# Designing a minibinder against a GGDEF domain-containing protein

The target is a GGDEF domain-containing protein from Bacteria division TA06.

Target sequence: MNQGLHTAVVRRRLNEEVLRAERYGHFLSVLVLHVMNGDSESAGFVGAFSILRSVMRGDIRRTDHLQETRSGVLFFILPETPEEGALVVARRMQEHVGPYRVSGSGREASCQLQSRALITSYPVDGSSGDELLDNVDVLGSLVRHHGEEEIYIYSECGDAGSPR

Starting binder: MEELIRAAKKLGFNVIRGSEEEAFEALGLDLSEYETDDEKAQAVKEKLDEEGLDKVVIQYEIDGKPAMVAKYIDEDGEPQVNSFVQQ

This is the structural model for those sequences.
Amino acid sequence: MNQGLHTAVVRRRLNEEVLRAERYGHFLSVLVLHVMNGDSESAGFVGAFSILRSVMRGDIRRTDHLQETRSGVLFFILPETPEEGALVVARRMQEHVGPYRVSGSGREASCQLQSRALITSYPVDGSSGDELLDNVDVLGSLVRHHGEEEIYIYSECGDAGSPR
Amino acid sequence: MEELIRAAKKLGFNVIRGSEEEAFEALGLDLSEYETDDEKAQAVKEKLDEEGLDKVVIQYEIDGKPAMVAKYIDEDGEPQVNSFVQQ
């Protein structure tokens, strides 16, 4: 996972939300959604993302946080949301992506949009925001499958090749 | 596709919806000059790219499937023209 300046806001916000979850005895989940065009290395999907991001932002609760940390990578912070709830959100976000073929500027061929979701949850997958982010990065490095909509959950990382 | 159109309106896009013929007429394009769906989509993209219009969406149908072409300035300040076709 990229840990540059673009993630500082996510890290600060997540640490704040984990402290709140700890104080009030709540669950919390992190969902990272990778949106990919075709074979994942294709150029040309740059601009469609703002519209899709707006669709996704309108389909989460006011208390949820969504930030694009780099092109095609969306971080969701889901307070008061256990692992199974994050799975529901992931499926719903993937439903916004899957129906479309998209082409970019110029004469580029259209590509089927695909997505991959990674989930870590407080407290099962970490006791701090930093730990949840580190573990979602570990999960991302372990998974190798592409294709249909895939969702990977850190608590199941011993079976990382088998989406839920 | 309605979710994309709703989101575009929320983002301030000028959304033009109509038949394929209406969309081409609105852009000053002659639909009869294009035969394949790819040629038609490309013509719309090129016309939007040439126009000084920003934050515009043209939504129409190709063979009964919803299609959308959007022109806008992205977060990096780069002009973009993208098409979406619902499967």

Every structure and binding effect here is a computer prediction, not a measurement.

## Round 1: L to P at position 4, Q to R at position 80

Problem: How do these substitutions in binder helix 1 and strand 4 affect the starting design?

Solution: Predicted binding is far weaker, with no reliable pose. L4 rests against target I51 and Y100, while Q80 only grazes target S105. Proline may disrupt the helix, though R80 could also contribute.

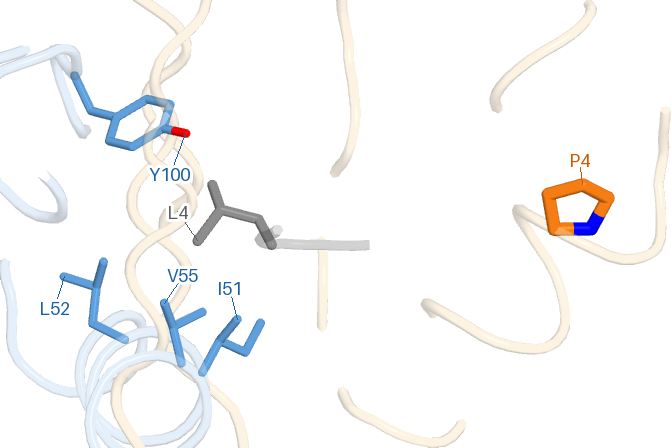
L to P at position 4, overlaid on the earlier pose near target I51 and Y100 (old side chain gray, new orange, target blue). Throughout, dashed lines are the polar contacts of just the one model drawn; the description keeps to bonds found in a majority of the models.

## Round 2: Q to L at position 80, F to L at position 84

Problem: What do two leucines do in binder strand 4?

Solution: The predicted effect is strongly negative, and placement becomes uncertain. Q80 contributes little contact, but F84 lies against target V102, which a smaller leucine may cover less well.

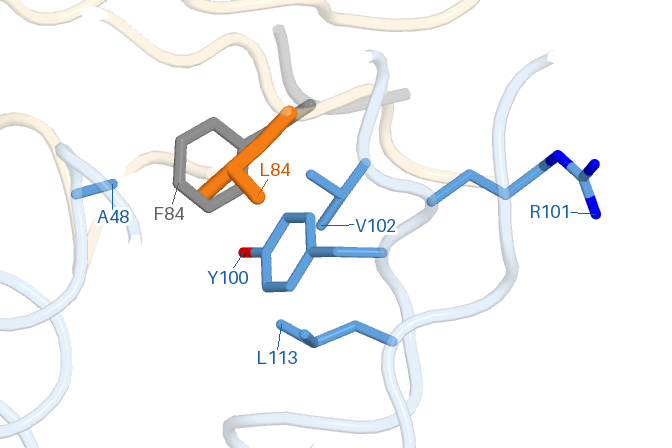
F to L at position 84, near target Y100 and V102.

## Round 3: M to I at position 68, E to W at position 75

Problem: How does the binder take these changes to strand 3 and a loop?

Solution: They are predicted to be very harmful, leaving no dependable pose. Binder M68 skims target I51. E75 forms a salt bridge with target R53, though near the like-charged target E68. Tryptophan cannot keep that bridge, one possible cause.

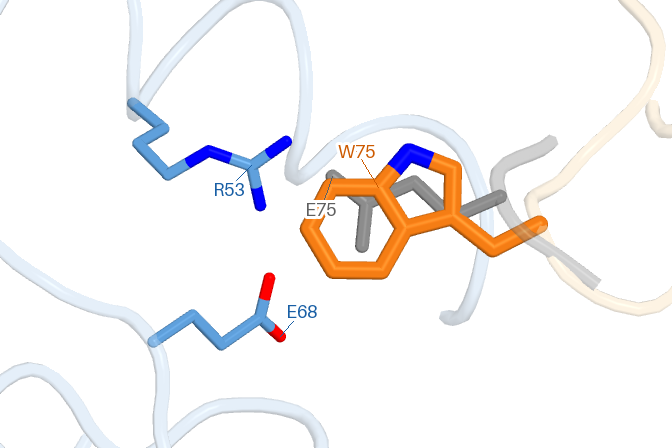
E to W at position 75, overlaid on the earlier pose near target R53 and E68.

## Round 4: L to Y at position 4, V to L at position 85

Problem: What comes of larger side chains in binder helix 1 and strand 4?

Solution: Predicted binding is much weaker, and the pose is unresolved. Tyrosine may crowd L4's place against target I51 and Y100. V85 pairs backbones with target R101, and leucine favors strands less than valine does.

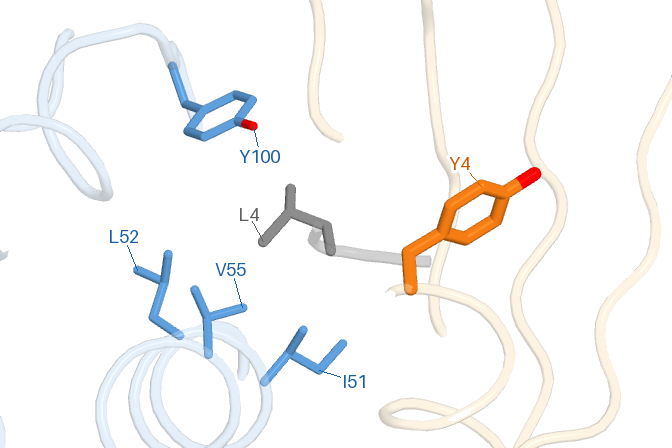
L to Y at position 4, overlaid on the earlier pose near target I51 and Y100.

## Round 5: E to D at position 46, V to I at position 85

Problem: How do these conservative substitutions in binder helix 3 and strand 4 fare?

Solution: The predicted effect is positive, and both carry forward into the current lead. D46 keeps the salt bridge to target R107, and I85, still a strand-friendly branched residue, keeps the backbone bond to target R101. Binder D38 gains contact with target A109. Neither substitution can be credited alone.

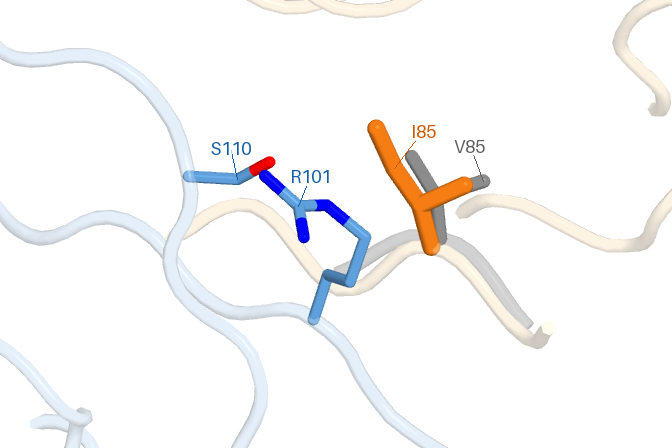
V to I at position 85, near target R101 and S110.

## Round 6: E to Q at position 3, Q to L at position 87

Problem: What happens when both ends of the current lead change?

Solution: Predicted binding falls sharply, with no clear placement. E3 touches target V55, while Q87 pairs backbones with target P99 and leans on P99 and R101. Losing charge or polarity may matter, but these contacts do not explain the drop.

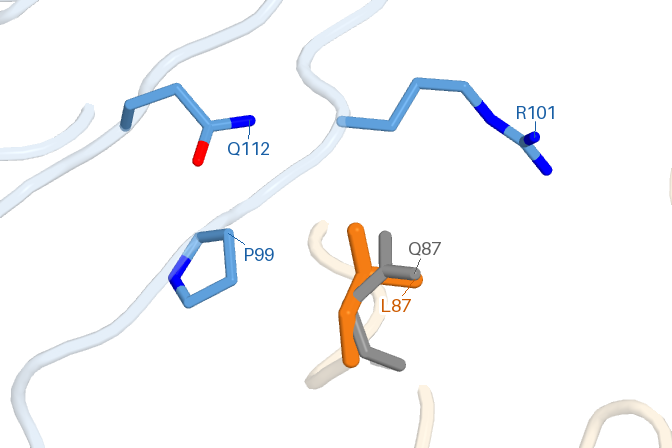
Q to L at position 87, near target P99 and R101.

## Round 7: M to F at position 68, Y to H at position 72

Problem: Do these rings suit binder strand 3?

Solution: The pair is predicted to be very harmful and yields no trustworthy pose. Rigid phenylalanine may fit target I51 less well than flexible M68. Histidine may be too short for Y72's hydrogen bond to the target G47 backbone.

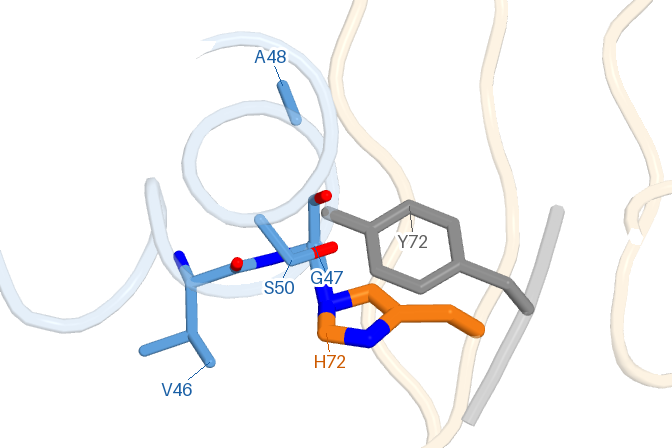
Y to H at position 72, near target G47 and A48.

## Round 8: D to A at position 46, N to R at position 82

Problem: What follows from a more positive binder helix 3 and strand 4?

Solution: The predicted effect is heavily negative, and docking is uncertain. Alanine cannot form D46's salt bridge to target R107, and arginine may overfill N82's spot against target A48.

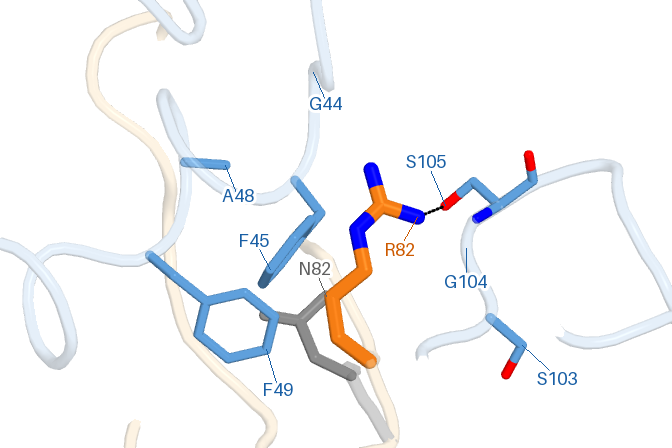
N to R at position 82, near target F45 and A48.

## Round 9: F to Y at position 13, V to A at position 81

Problem: How does the binder respond to a hydroxyl in a loop and a smaller residue in strand 4?

Solution: Predicted binding is stronger, and both substitutions join the current lead. Y13 keeps the ring contact with target I51. A81 keeps the hydrogen bonds to target S105, which use its backbone. Binder A7 now reaches target I51, and D38 bonds to the target S110 backbone, suggesting a snugger overall fit.

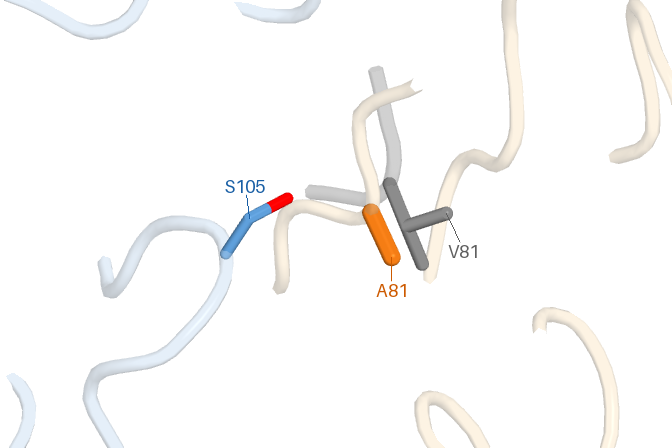
V to A at position 81, near target S105.

## Round 10: A to W at position 8, S to M at position 83

Problem: What does added bulk do in binder helix 1 and strand 4?

Solution: It is predicted to be severely harmful, with no settled pose. A8 just brushes target I51, and tryptophan may not fit there. S83 bonds to target S103 through both backbone and side chain, and methionine lacks its hydroxyl.

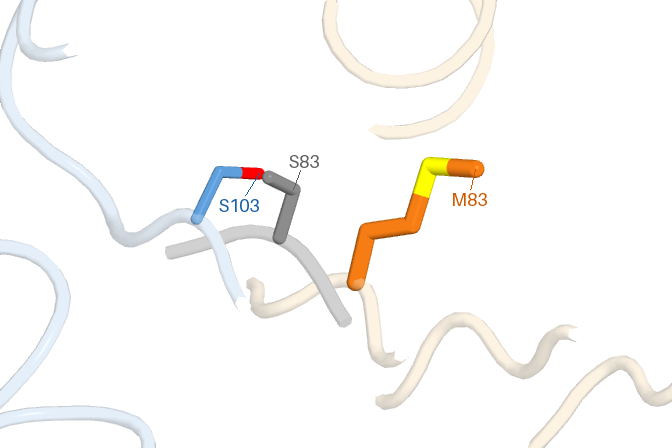
S to M at position 83, near target S103.

## Round 11: E to D at position 39, N to R at position 82

Problem: How does a shorter acid in binder helix 3 combine with arginine in strand 4?

Solution: Predicted binding is far weaker, without a credible pose. D39 retains the charge that E39 places near target E108. N82 nestles against target F45 and A48 and bonds to A48's backbone. A second setback with R82 suggests limited room.

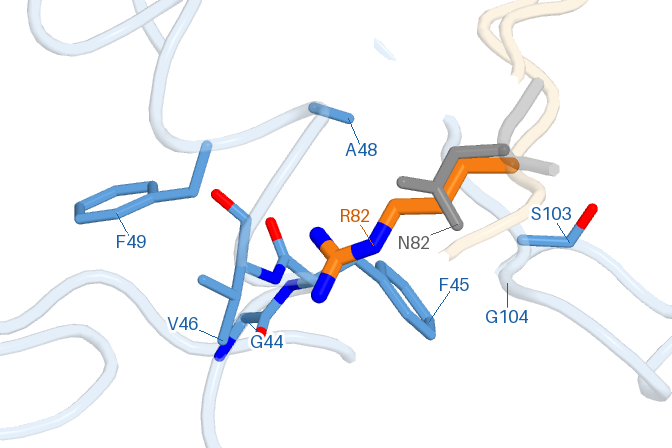
N to R at position 82, overlaid on the earlier pose near target F45 and A48.

## Round 12: M to Q at position 68, F to L at position 84

Problem: What if binder strand 3 gains an amide and strand 4 loses a ring?

Solution: The predicted effect is strongly negative, leaving placement in doubt. M68 meets target I51, and F84 spans target A48, Y100 and V102. Both substitutions plausibly reduce hydrophobic packing.

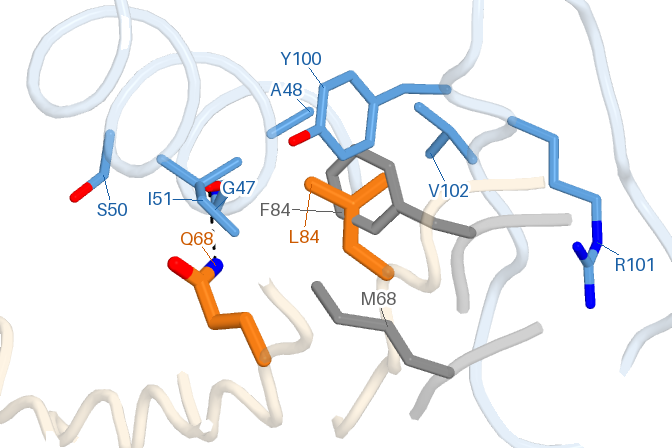
F to L at position 84 and M to Q at position 68, near target I51, Y100 and V102.

## Round 13: L to K at position 11, I to V at position 85

Problem: How does lysine in binder helix 1 fare alongside the original valine in strand 4?

Solution: Predicted binding drops steeply, and no firm pose emerges. L11 covers target S50, I51 and S54. Valine already supported backbone pairing with target R101 in the starting design, so a charge beside I51 is the likelier cause.

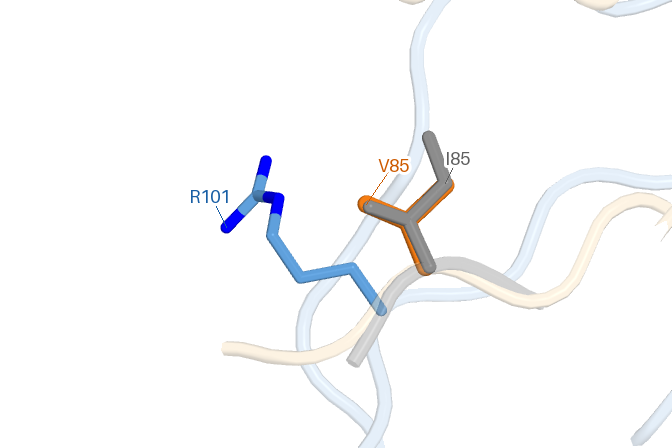
I to V at position 85, overlaid on the earlier pose near target R101.

## Round 14: M to F at position 68, Q to N at position 80

Problem: What do a ring in binder strand 3 and a shorter amide in strand 4 do?

Solution: Together they are predicted to be very harmful, and the pose is unreliable. Phenylalanine may again fit poorly where M68 meets target I51. Q80 now hydrogen-bonds to target S105, which asparagine might not reach.

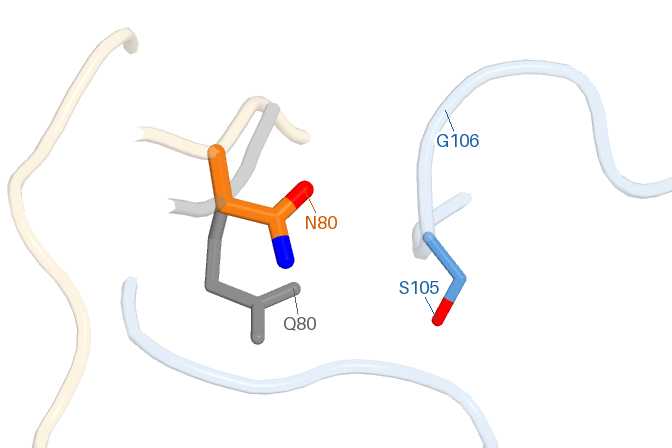
Q to N at position 80, near target S105 and G106.

## Round 15: E to G at position 3, L to S at position 11

Problem: What comes of trimming two side chains in binder helix 1?

Solution: Predicted binding is much weaker, with no convincing placement. Glycine removes the side chain that touches target V55 and bonds to Y100, and may loosen the helix. Serine offers little of L11's hydrophobic cover for target I51.

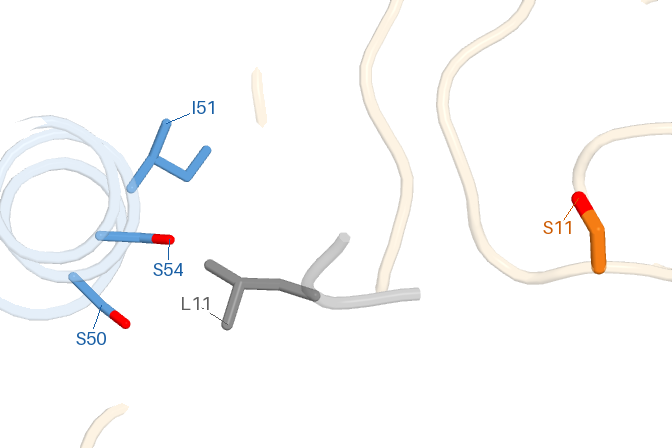
L to S at position 11, overlaid on the earlier pose near target S50, I51 and S54.

## Round 16: D to Y at position 38, F to V at position 84

Problem: What if binder helix 3 gains a ring while strand 4 loses one?

Solution: The predicted effect is sharply negative. Y38 lies against target R107 and E108, giving up D38's contact with A109 and hydrogen bonds to S110. V84 keeps target Y100 and V102 but loses A48. Binder Q42 and K45 also lose contacts, suggesting that helix 3 shifts.

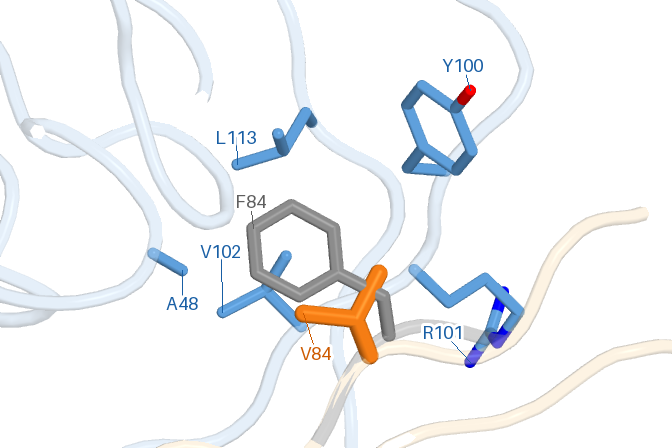
F to V at position 84, near target A48, Y100 and V102.

## Round 17: D to E at position 38, Q to F at position 87

Problem: How do larger residues fare in binder helix 3 and at the C-terminus?

Solution: They are predicted to be highly harmful, and the pose is uncertain. Glutamate's extra length may misalign the bonds D38 makes to target S110. Q87 holds target P99 through its backbone, leaving phenylalanine's role unclear.

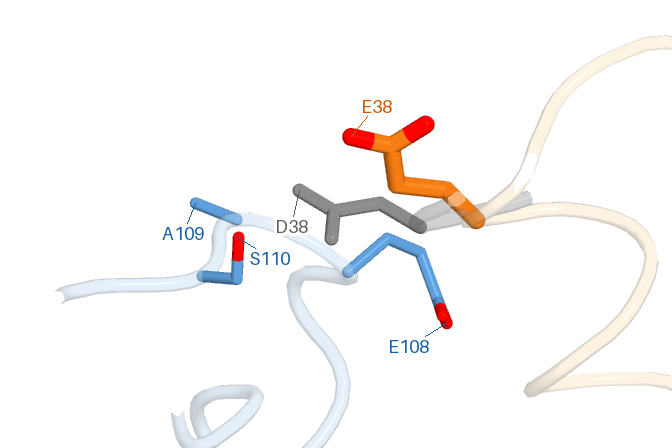
D to E at position 38, near target E108, A109 and S110.

## Round 18: E to H at position 39, I to W at position 85

Problem: What do these rings do in binder helix 3 and strand 4?

Solution: Predicted binding is far weaker. H39 removes the like charge near target E108 but makes no lasting contact. W85 keeps its backbone bond and adds packing on target R101 and S110, while binder N82 gains a bond to target G47. However, binder E3, D38 and Q42 lose contacts with target Y100, A109 and E108, respectively, perhaps because tryptophan displaces helix 3.

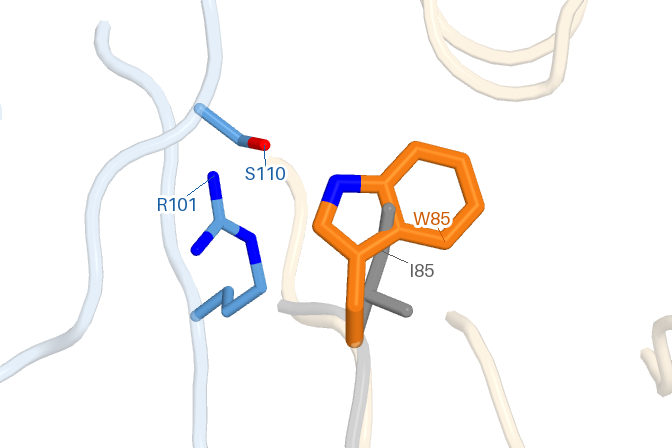
I to W at position 85, near target R101 and S110.

## What this target wants from a binder

The best design comes from round 9 and carries Y13, D46, A81 and I85. Its modelled interface is confident, and its predicted binding is far stronger than the starting design's.

Final binder: MEELIRAAKKLGYNVIRGSEEEAFEALGLDLSEYETDDEKAQAVKDKLDEEGLDKVVIQYEIDGKPAMVAKYIDEDGEPQANSFIQQ

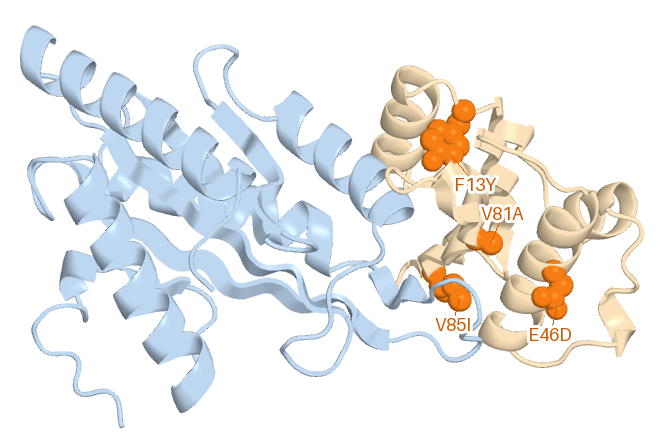
The final complex, with target pale blue, binder pale orange and substituted side chains as orange spheres.

The predictions favor a binder strand that pairs backbones with target S105, S103, R101 and P99 through positions 81, 83, 85 and 87. Along it, they favor amides at 80 and 82, a small residue at 81, serine at 83, phenylalanine at 84 and a compact branched residue at 85.

Around target I51, they favor hydrophobic cover from binder L4, A7, L11, Y13 and M68. Polar anchors complete the interface: binder E3 to target Y100, D38 to S110, K45 to S103, and Y72 to the G47 backbone.

They disfavor proline or glycine in helix 1, polar residues against target I51, smaller residues at 84, and bulk at 38, 82, 83 or 85. Because substitutions come in pairs, each single-position preference remains an inference.